The surface this binder covers is a stretch of strands and adjoining loops on a YopX protein domain-containing protein from Bacillales. The binder is a helical minibinder of 93 residues. Every structure and binding effect we'll see comes from computation, with nothing measured.

The target: MIKNGNYCIFKGEEYEMTEDMDGNLLILTDNPLSIKEGFIDRFNSKVFSKIVTPHEITNCYSIRTKGKLDGKVVNISKETTDQYYIGTSDSIIAQELGLEQTDKYYYDKWIPKDQVEVFEEKIDIKF

The starting design: MEEIIIEIIKEMARNSGNIRDLLIELIEELKKSDDDDAQKIVKIIIKVLEELSKKIKDKRLPKYIKKLKKKSSKLSIIFYAAEVLFYFIEKLQ

Predicted complex (target, then binder):
């Protein structure tokens, strides 16, 4: 599973973390059993959320999944069973790796997993 | 997917509550989609939100749409898209 986003620990479990339109800090899950822990399905979307304070959470961090291919570092956004979707905004890296331009400032393509060394860049978030 | 957009445009012309049901339908399609299709659905939702923002003089709406464009995970996209859509629906009623 490819992780890209902000995360935190709440009661010993990792949750994805975001802010709502009012700027409240909240955690998200798709697990409906979370209702027992005070999560709500605010929008009937089967995405459950809970407003939290910084004192209720620990170990806040950002994760970005990266790949190393031919000595170059690229972003990894998604996967299938045997492929990664890699990308970069660096046109020189894109040309060297044979990536195709798919947006004005972005180049990407599917590539076999066995050609890519995967790692996570983890950056702590301090409140 | 294009037919959902057409129906939303029709309901916006009527100023009816059916826009809410159609937007919820878009969110349901997002939840069913794989990651490849999810990006396409998000672009459609953003386009719908941009069309809705033309009917409402609210300076906060472009900021909220911009924040939605920055969301990268399926959970956060669904949550924030639903939040922005329901904000619009309340402003229209």
């Amino acid at each position: 599973m490819i992780k890209n986003g902000n995360y935190c620990i709440f009661k010993g479990e990792e949750y994805e973390m975001t802010e709502d339109m009012d700027g409240n800090l909240l955690i998200l899950t798709d697990n409906p059993l979370s209702i027992k822990e005070g999560f709500i399905d605010r929008f009937n979307s089967k995405v459950f959320s809970k407003i939290v304070t910084p004192h209720e959470i620990t170990n806040c961090y950002s994760i970005r999944t990266k790949g190393k291919l031919d000595g170059k570092v690229v972003n990894i956004s998604k996967e299938t069973t045997d492929q990664y979707y890699i990308g970069t905004s660096d046109s020189i890296i894109a040309q060297e790796l044979g990536l195709e331009q798919t947006d004005k400032y972005y180049y990407d393509k599917w590539i076999p997993k066995d050609q890519v060394e995967v790692f996570e860049e983890k950056i702590d978030i301090k409140f | 997917m294009e037919e959902i957009i057409i129906e939303i445009i029709k309901e916006m012309a009527r100023n009816s509550g059916n826009i809410r049901d159609l937007l919820i339908e878009l969110i349901e399609e997002l939840k069913k989609s794989d990651d490849d299709d999810a990006q396409k659905i998000v672009k459609i939702i953003i386009k719908v939100l941009e069309e809705l923002s033309k009917k409402i003089k609210d300076k906060r709406l472009p900021k909220y749409i911009k924040k939605l464009k920055k969301k990268s995970s399926k959970l956060s996209i669904i949550f924030y898209a639903a939040e922005v859509l329901f904000y619009f629906i309340e402003k229209l009623q």

At the outset, the binder's helix 5 makes most of the contacts, with Leu75 against the target's Leu28 and Val47, Phe79 against its Leu26 and Phe43, and Glu83 against its Met21. Each variant is built on the best design so far, the incumbent, and compared with it.

## Variant 1

S72Q, F79M, E83M and Y87I together are predicted to reduce affinity. The binder's Met79 loses the ring's contacts with the target's Asp20 and Ser49, and Met83 drops a hydrogen bond to the backbone of the target's Met21. Those losses may outweigh Gln72's new hydrogen bond to the target's Arg64.

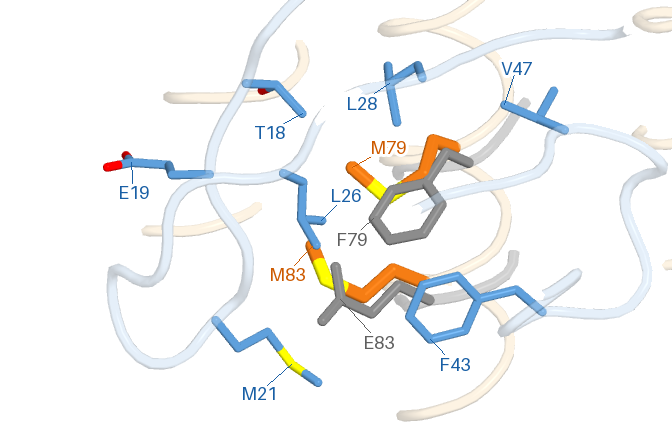
F79M and E83M near the target's Met21, Leu26 and Phe43, with old side chains gray, new ones orange and target residues blue. The close-ups each come from a single predicted structure, whose polar contacts are dashed; the text counts only contacts that most of the models share.

## Variant 2

With R60H, L75I, S76N and Y80P, the modelled grip loosens sharply. No reliable pose emerges, so we have no new contacts to read. Proline at position 80 lacks the backbone hydrogen a helix needs, and may disrupt the binder's helix 5.

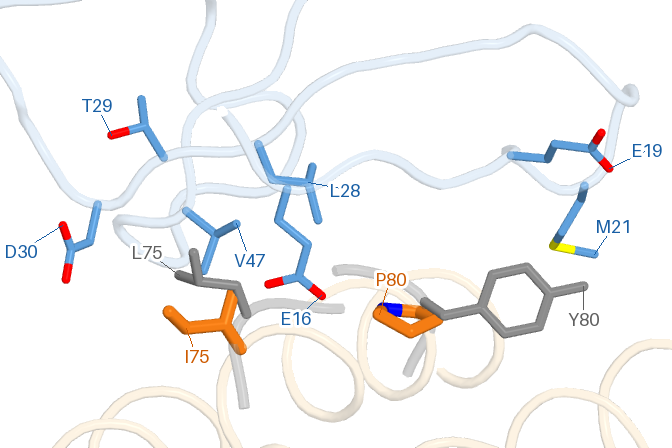
L75I and Y80P laid onto the earlier pose, near the target's Glu19 and Leu28.

## Variant 3

For S73H and E83K, predicted binding is weaker than the incumbent's. Lysine looks sensible beside the target's acidic Asp20, yet it forms no salt bridge and loses contact with Met21. His73 also trades serine's hydrogen bond to the target's Glu16 for one to the Ile2 backbone.

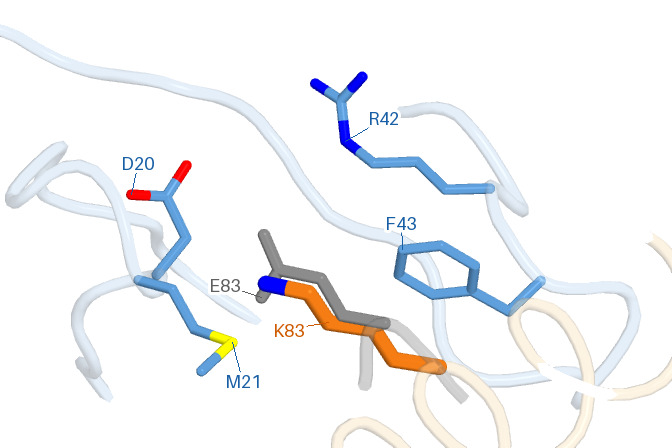
E83K near the target's Asp20, Met21 and Phe43.

## Variant 4

E28L, D36E, L75F and F79W bring a large drop in predicted affinity, and the model cannot place the binder with confidence. Enlarging both Leu75 and Phe79 may overcrowd their neighbouring sites around the target's Leu28.

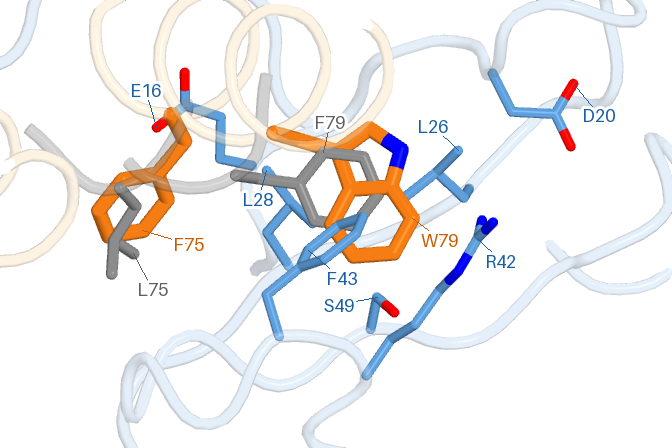
F79W and L75F near the target's Leu26, Leu28 and Phe43.

## Variant 5

Under K31D, D35E, S73H and S76N, the computed grip loosens. The binder's Asn76 adds hydrogen bonds to the target's Thr18 and Met17 backbone, but His73 only grazes Glu16, which serine had bonded. Extra hydrogen bonds need not mean a better design.

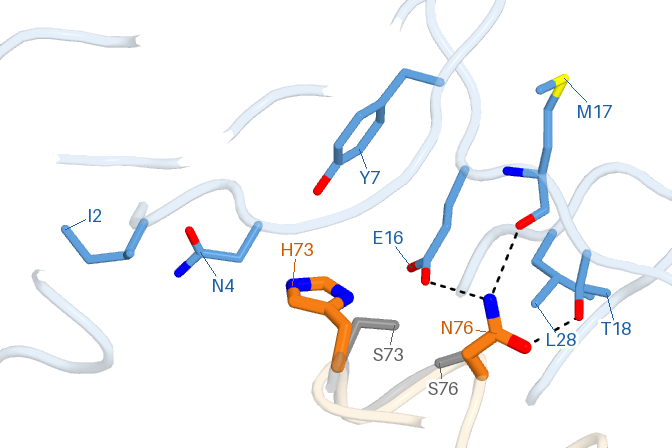
S76N and S73H near the target's Glu16, Met17 and Thr18.

## Variant 6

D35K with L75F is predicted to weaken binding relative to the incumbent. The binder's Phe75 reaches the target's Glu16 but leaves Val47, while Lys35 merely brushes its Ser77. The ring may fit this site less well than leucine.

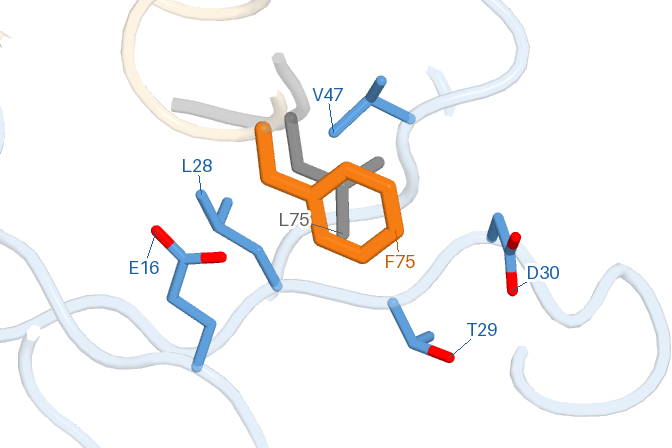
L75F near the target's Glu16, Leu28 and Val47.

## Variant 7

The D36V, F79L, E83D and V84I variant lowers computed affinity. The binder's Asp83 gains a salt bridge to the target's Arg42 but loses the Met21 backbone bond. The smaller Leu79 no longer reaches the target's Asp20, Leu26 or Ser49, which suggests an underfilled site.

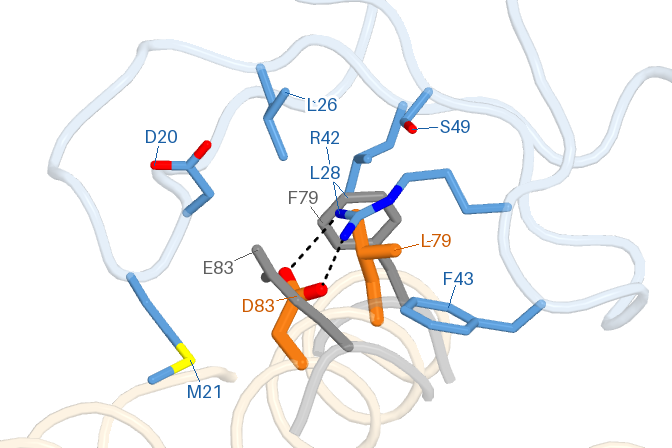
F79L and E83D near the target's Met21, Leu26 and Arg42.

## Variant 8

With D36Q and L75E, the predicted hold slackens greatly. Gln36 finds the target's Thr80, but Glu75 gives up leucine's contacts with the target's Leu28 and Thr29 and puts a negative charge beside Asp30. Lost nonpolar contact and charge repulsion probably both count.

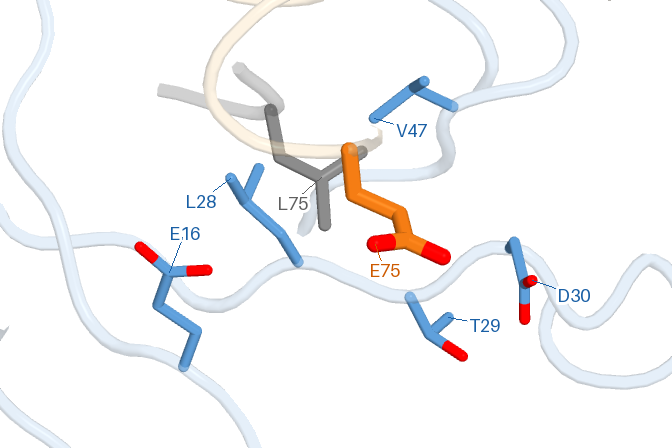
L75E near the target's Leu28, Asp30 and Val47.

## Variant 9

S73N and E83K are modelled as binding less well than the incumbent. Asn73 hydrogen-bonds to the target's Tyr7 instead of Glu16. Once again the binder's Lys83 and Tyr87 both come away from the target's Met21, a plausible shared cause with variant 3.

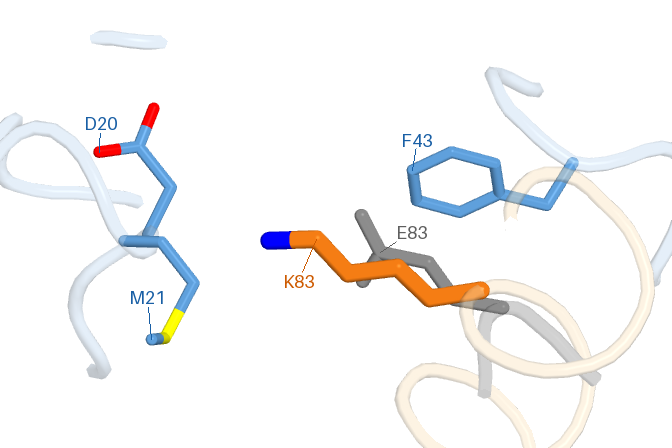
E83K near the target's Asp20, Met21 and Phe43, with the old binder laid onto the new pose.

## Variant 10

K31I plus L75F reduces expected affinity. This time Phe75 keeps all of leucine's partners, and the binder's Ile31 settles against the target's Ser45. The contacts don't explain this result.

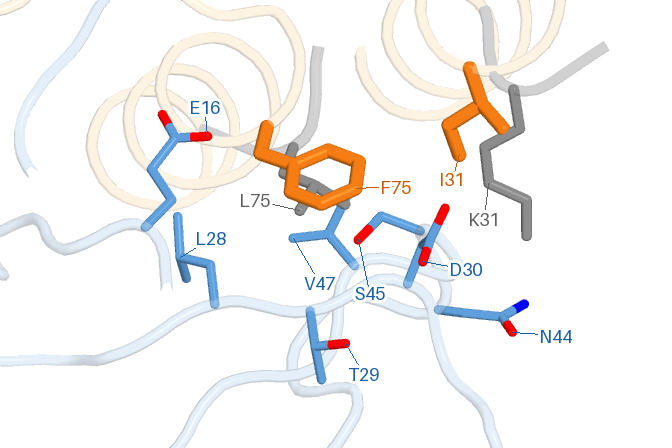
L75F and K31I near the target's Leu28, Ser45 and Val47.

## Variant 11

With K31Q and Y80F, the modelled grip tightens greatly. On the binder's helix 2, Lys31 only skimmed the target's Lys46; the neutral Gln31 hydrogen-bonds to the Phe43 backbone and touches Asn44. Tyr80 hardly met the target's Glu19; without the hydroxyl, Phe80 rests against its nonpolar Met21. Either change could account for the gain, and both carry forward in the new incumbent.

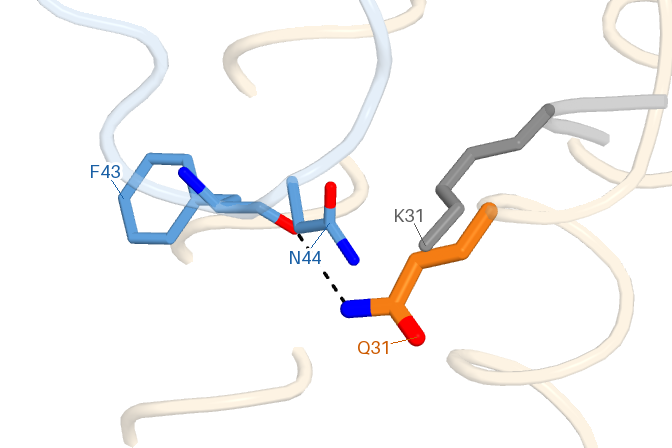
K31Q near the target's Phe43 and Asn44, with the old binder laid onto the new pose.

## Variant 12

For Q31E, S33V, K74Q and F80Q, predicted binding falls far below the incumbent's. Glu31, with no amide to donate a hydrogen bond, loses steady contact, and Gln80 leaves the target's Met21 to bond with Thr18. The pose shifts, perhaps because both recent footholds are gone.

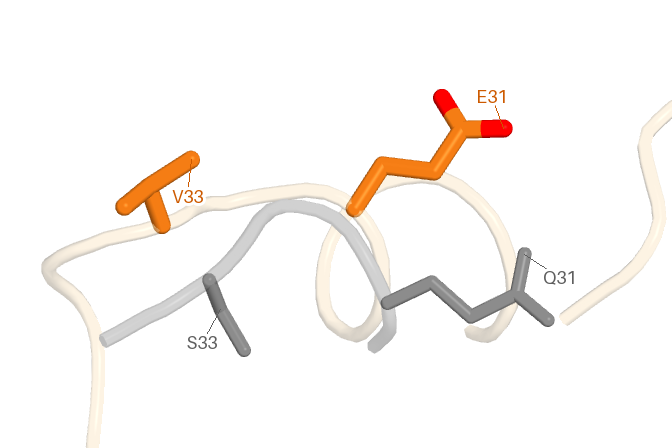
Q31E and S33V, with the old binder laid onto the new pose and no target residue close enough to draw.

## Variant 13

E28Q, D36N, K40E and K67R raise predicted affinity. None of these binder positions had a steady partner before, and Asn36 still has none. Gln28 now hydrogen-bonds to the side chain and backbone of the target's Asn44, Glu40 forms a salt bridge with its Lys78, and Arg67 bonds to the backbone of its Asp20 and Met21. The binder's Gln31 switches to the target's Lys46 backbone. The wider polar network probably helps, though no change is isolated. All four carry forward.

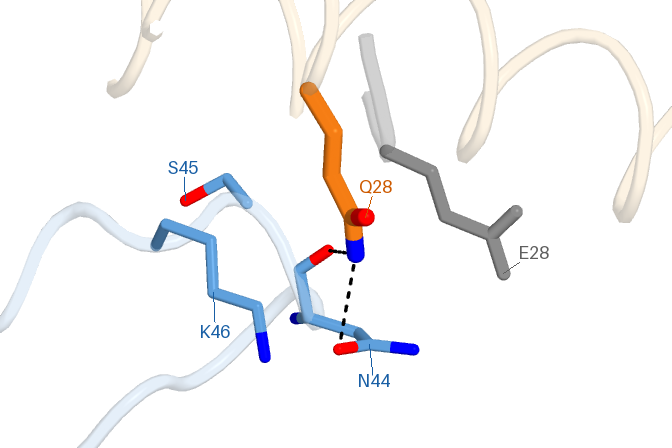
E28Q near the target's Asn44, Ser45 and Lys46, with the old binder laid onto the new pose.

## Variant 14

With I27L and S72E, the computed grip tightens. The binder's Leu27 touches the target's Ser45, as isoleucine did. Ser72 was hydrogen-bonded to the target's Arg64, and glutamate turns that link into a salt bridge, the likelier source of the gain. Both changes join the incumbent.

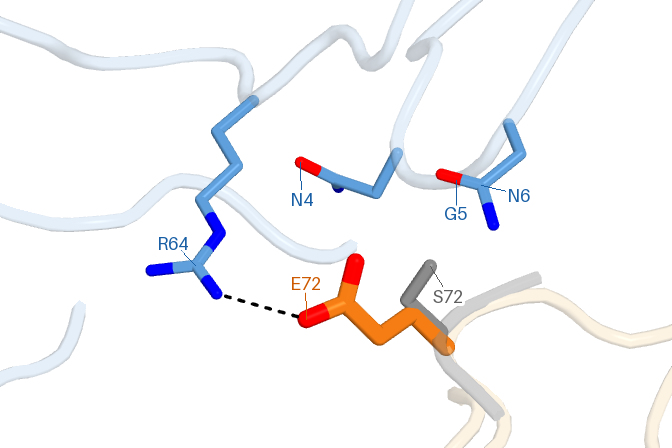
S72E near the target's Asn4 and Arg64.

## Variant 15

D37Q and F79K leave predicted binding much weaker than the incumbent's. Gln37 loses aspartate's hold on the target's Ser77 and Lys78. Lys79 drops the ring's contacts with the target's Leu28 and Phe43, among others, and its charge probably suits this greasy site poorly.

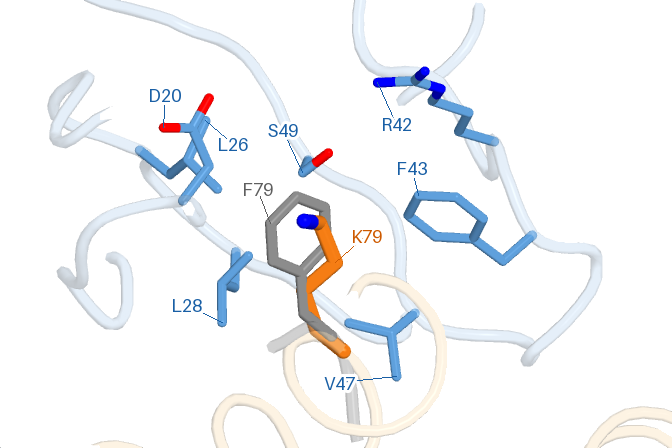
F79K near the target's Leu26, Leu28 and Phe43.

## Variant 16

L75I with E83R cuts modelled affinity steeply. Ile75 keeps most of leucine's partners, but Arg83 loses the bond to the target's Met21 backbone. The pose shifts, and the binder's Ile24 and Gln28 let go of the target's Asn44, so the damage seems to spread to helix 2.

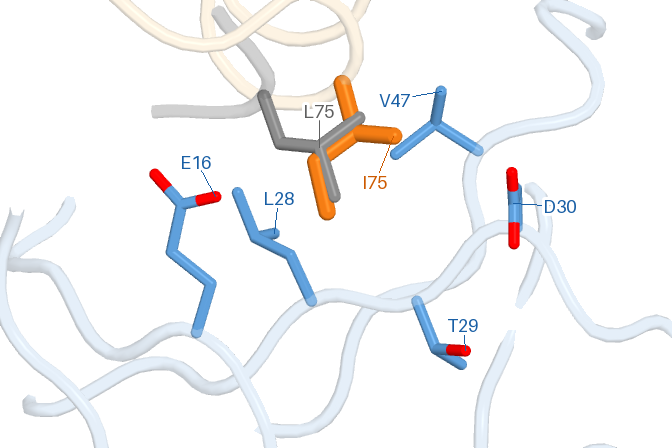
L75I near the target's Leu28, Asp30 and Val47.

## Variant 17

Under I24A and E83T, the predicted grip loosens. The binder's Ala24 still touches the target's Asn44. Thr83, perhaps too short, loses the target's Phe43 and the Met21 backbone bond, although it also escapes the like charge of Asp20.

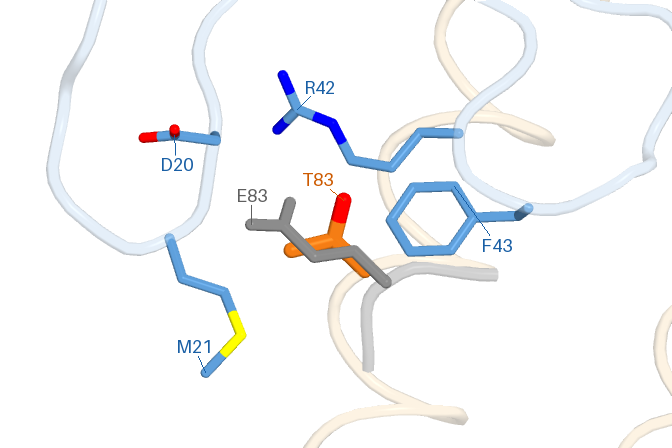
E83T near the target's Asp20, Met21 and Phe43.

## Variant 18

I24L, L27A, Q28K and V84F are predicted to bind far more weakly than the incumbent. All three changed positions on helix 2 lose steady contact with the target's loop from Asn44 to Lys46, and Phe84 only grazes its Met21, where valine sat against it. The release of that loop is the likeliest cause.

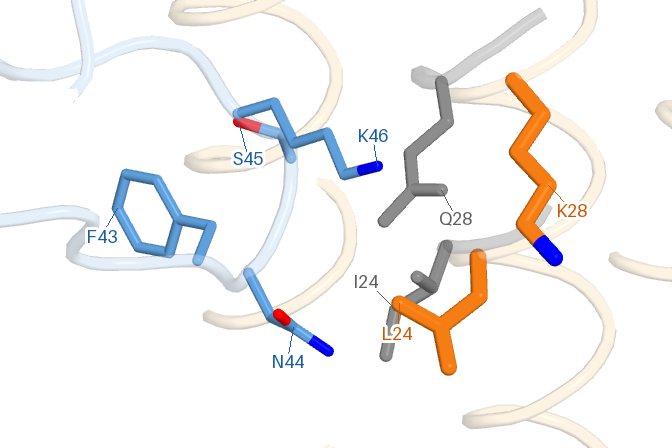
Q28K and I24L near the target's Asn44, Ser45 and Lys46.

## Variant 19

F80W with E83D lowers predicted affinity. Locally, little explains it: Trp80 adds contact with the target's Glu19, and Asp83 keeps the Met21 backbone bond. The cost may lie farther away, where the binder's Asp35 and Asp37 lose hydrogen bonds to the target's Lys78 and Ser77.

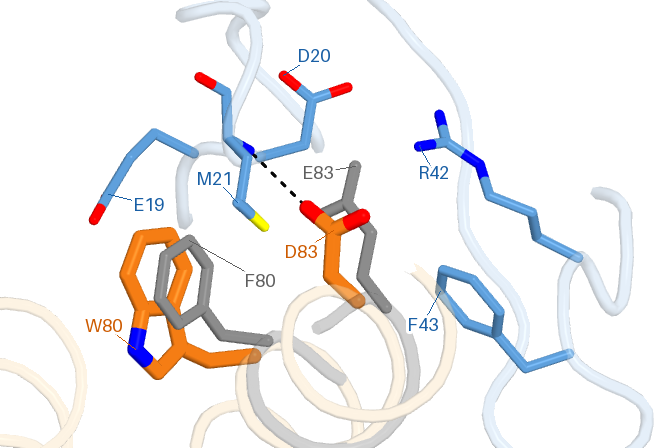
E83D and F80W near the target's Glu19, Asp20 and Met21.

## What this target wants

The best design overall is variant 14, which carries I27L, E28Q, K31Q, D36N, K40E, K67R, S72E and Y80F. Its modelled interface is confident, and it is predicted to bind far better than the start.

Its sequence: MEEIIIEIIKEMARNSGNIRDLLIELLQELQKSDDNDAQEIVKIIIKVLEELSKKIKDKRLPKYIKRLKKKESKLSIIFFAAEVLFYFIEKLQ

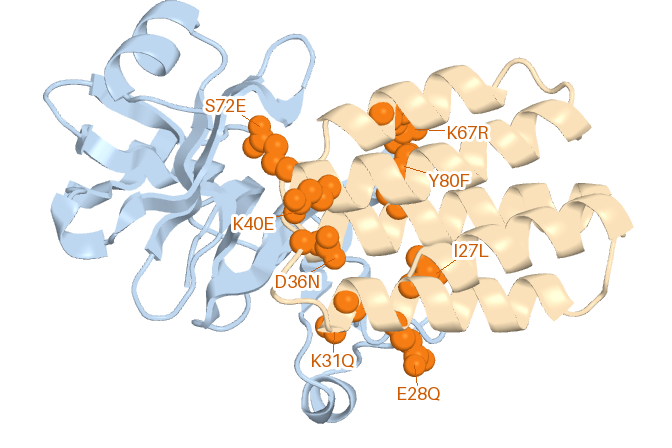
The whole final complex, target pale blue and binder pale orange, with side chains that differ from the start as orange spheres.

The predictions favor a nonpolar core on the binder's helix 5: leucine at 75 against the target's Leu28 and Val47, phenylalanine at 79 against its Leu26, Leu28 and Phe43, and phenylalanine at 80 joining Val84 and Tyr87 around its Met21. They also favor glutamate at 83, despite the target's nearby Asp20. Every variant that replaces it does worse, though always with other changes alongside.

Around that core, they favor polar side chains with specific partners. Glutamines at 28 and 31 engage the target's Asn44 to Lys46 loop, Arg67 bonds to its backbone at Asp20 and Met21, and Ser73 to its Glu16. The binder's Asp37, Glu40 and Glu72 meet the target's Ser77, Lys78 and Arg64, respectively.

Since changes always come in groups, the cautions are inferences too. The predictions favor avoiding charge or a different size or shape at binder positions 75 and 79, proline within helix 5, a positive charge at 83, and changes that pull helix 2 away from the target's loop.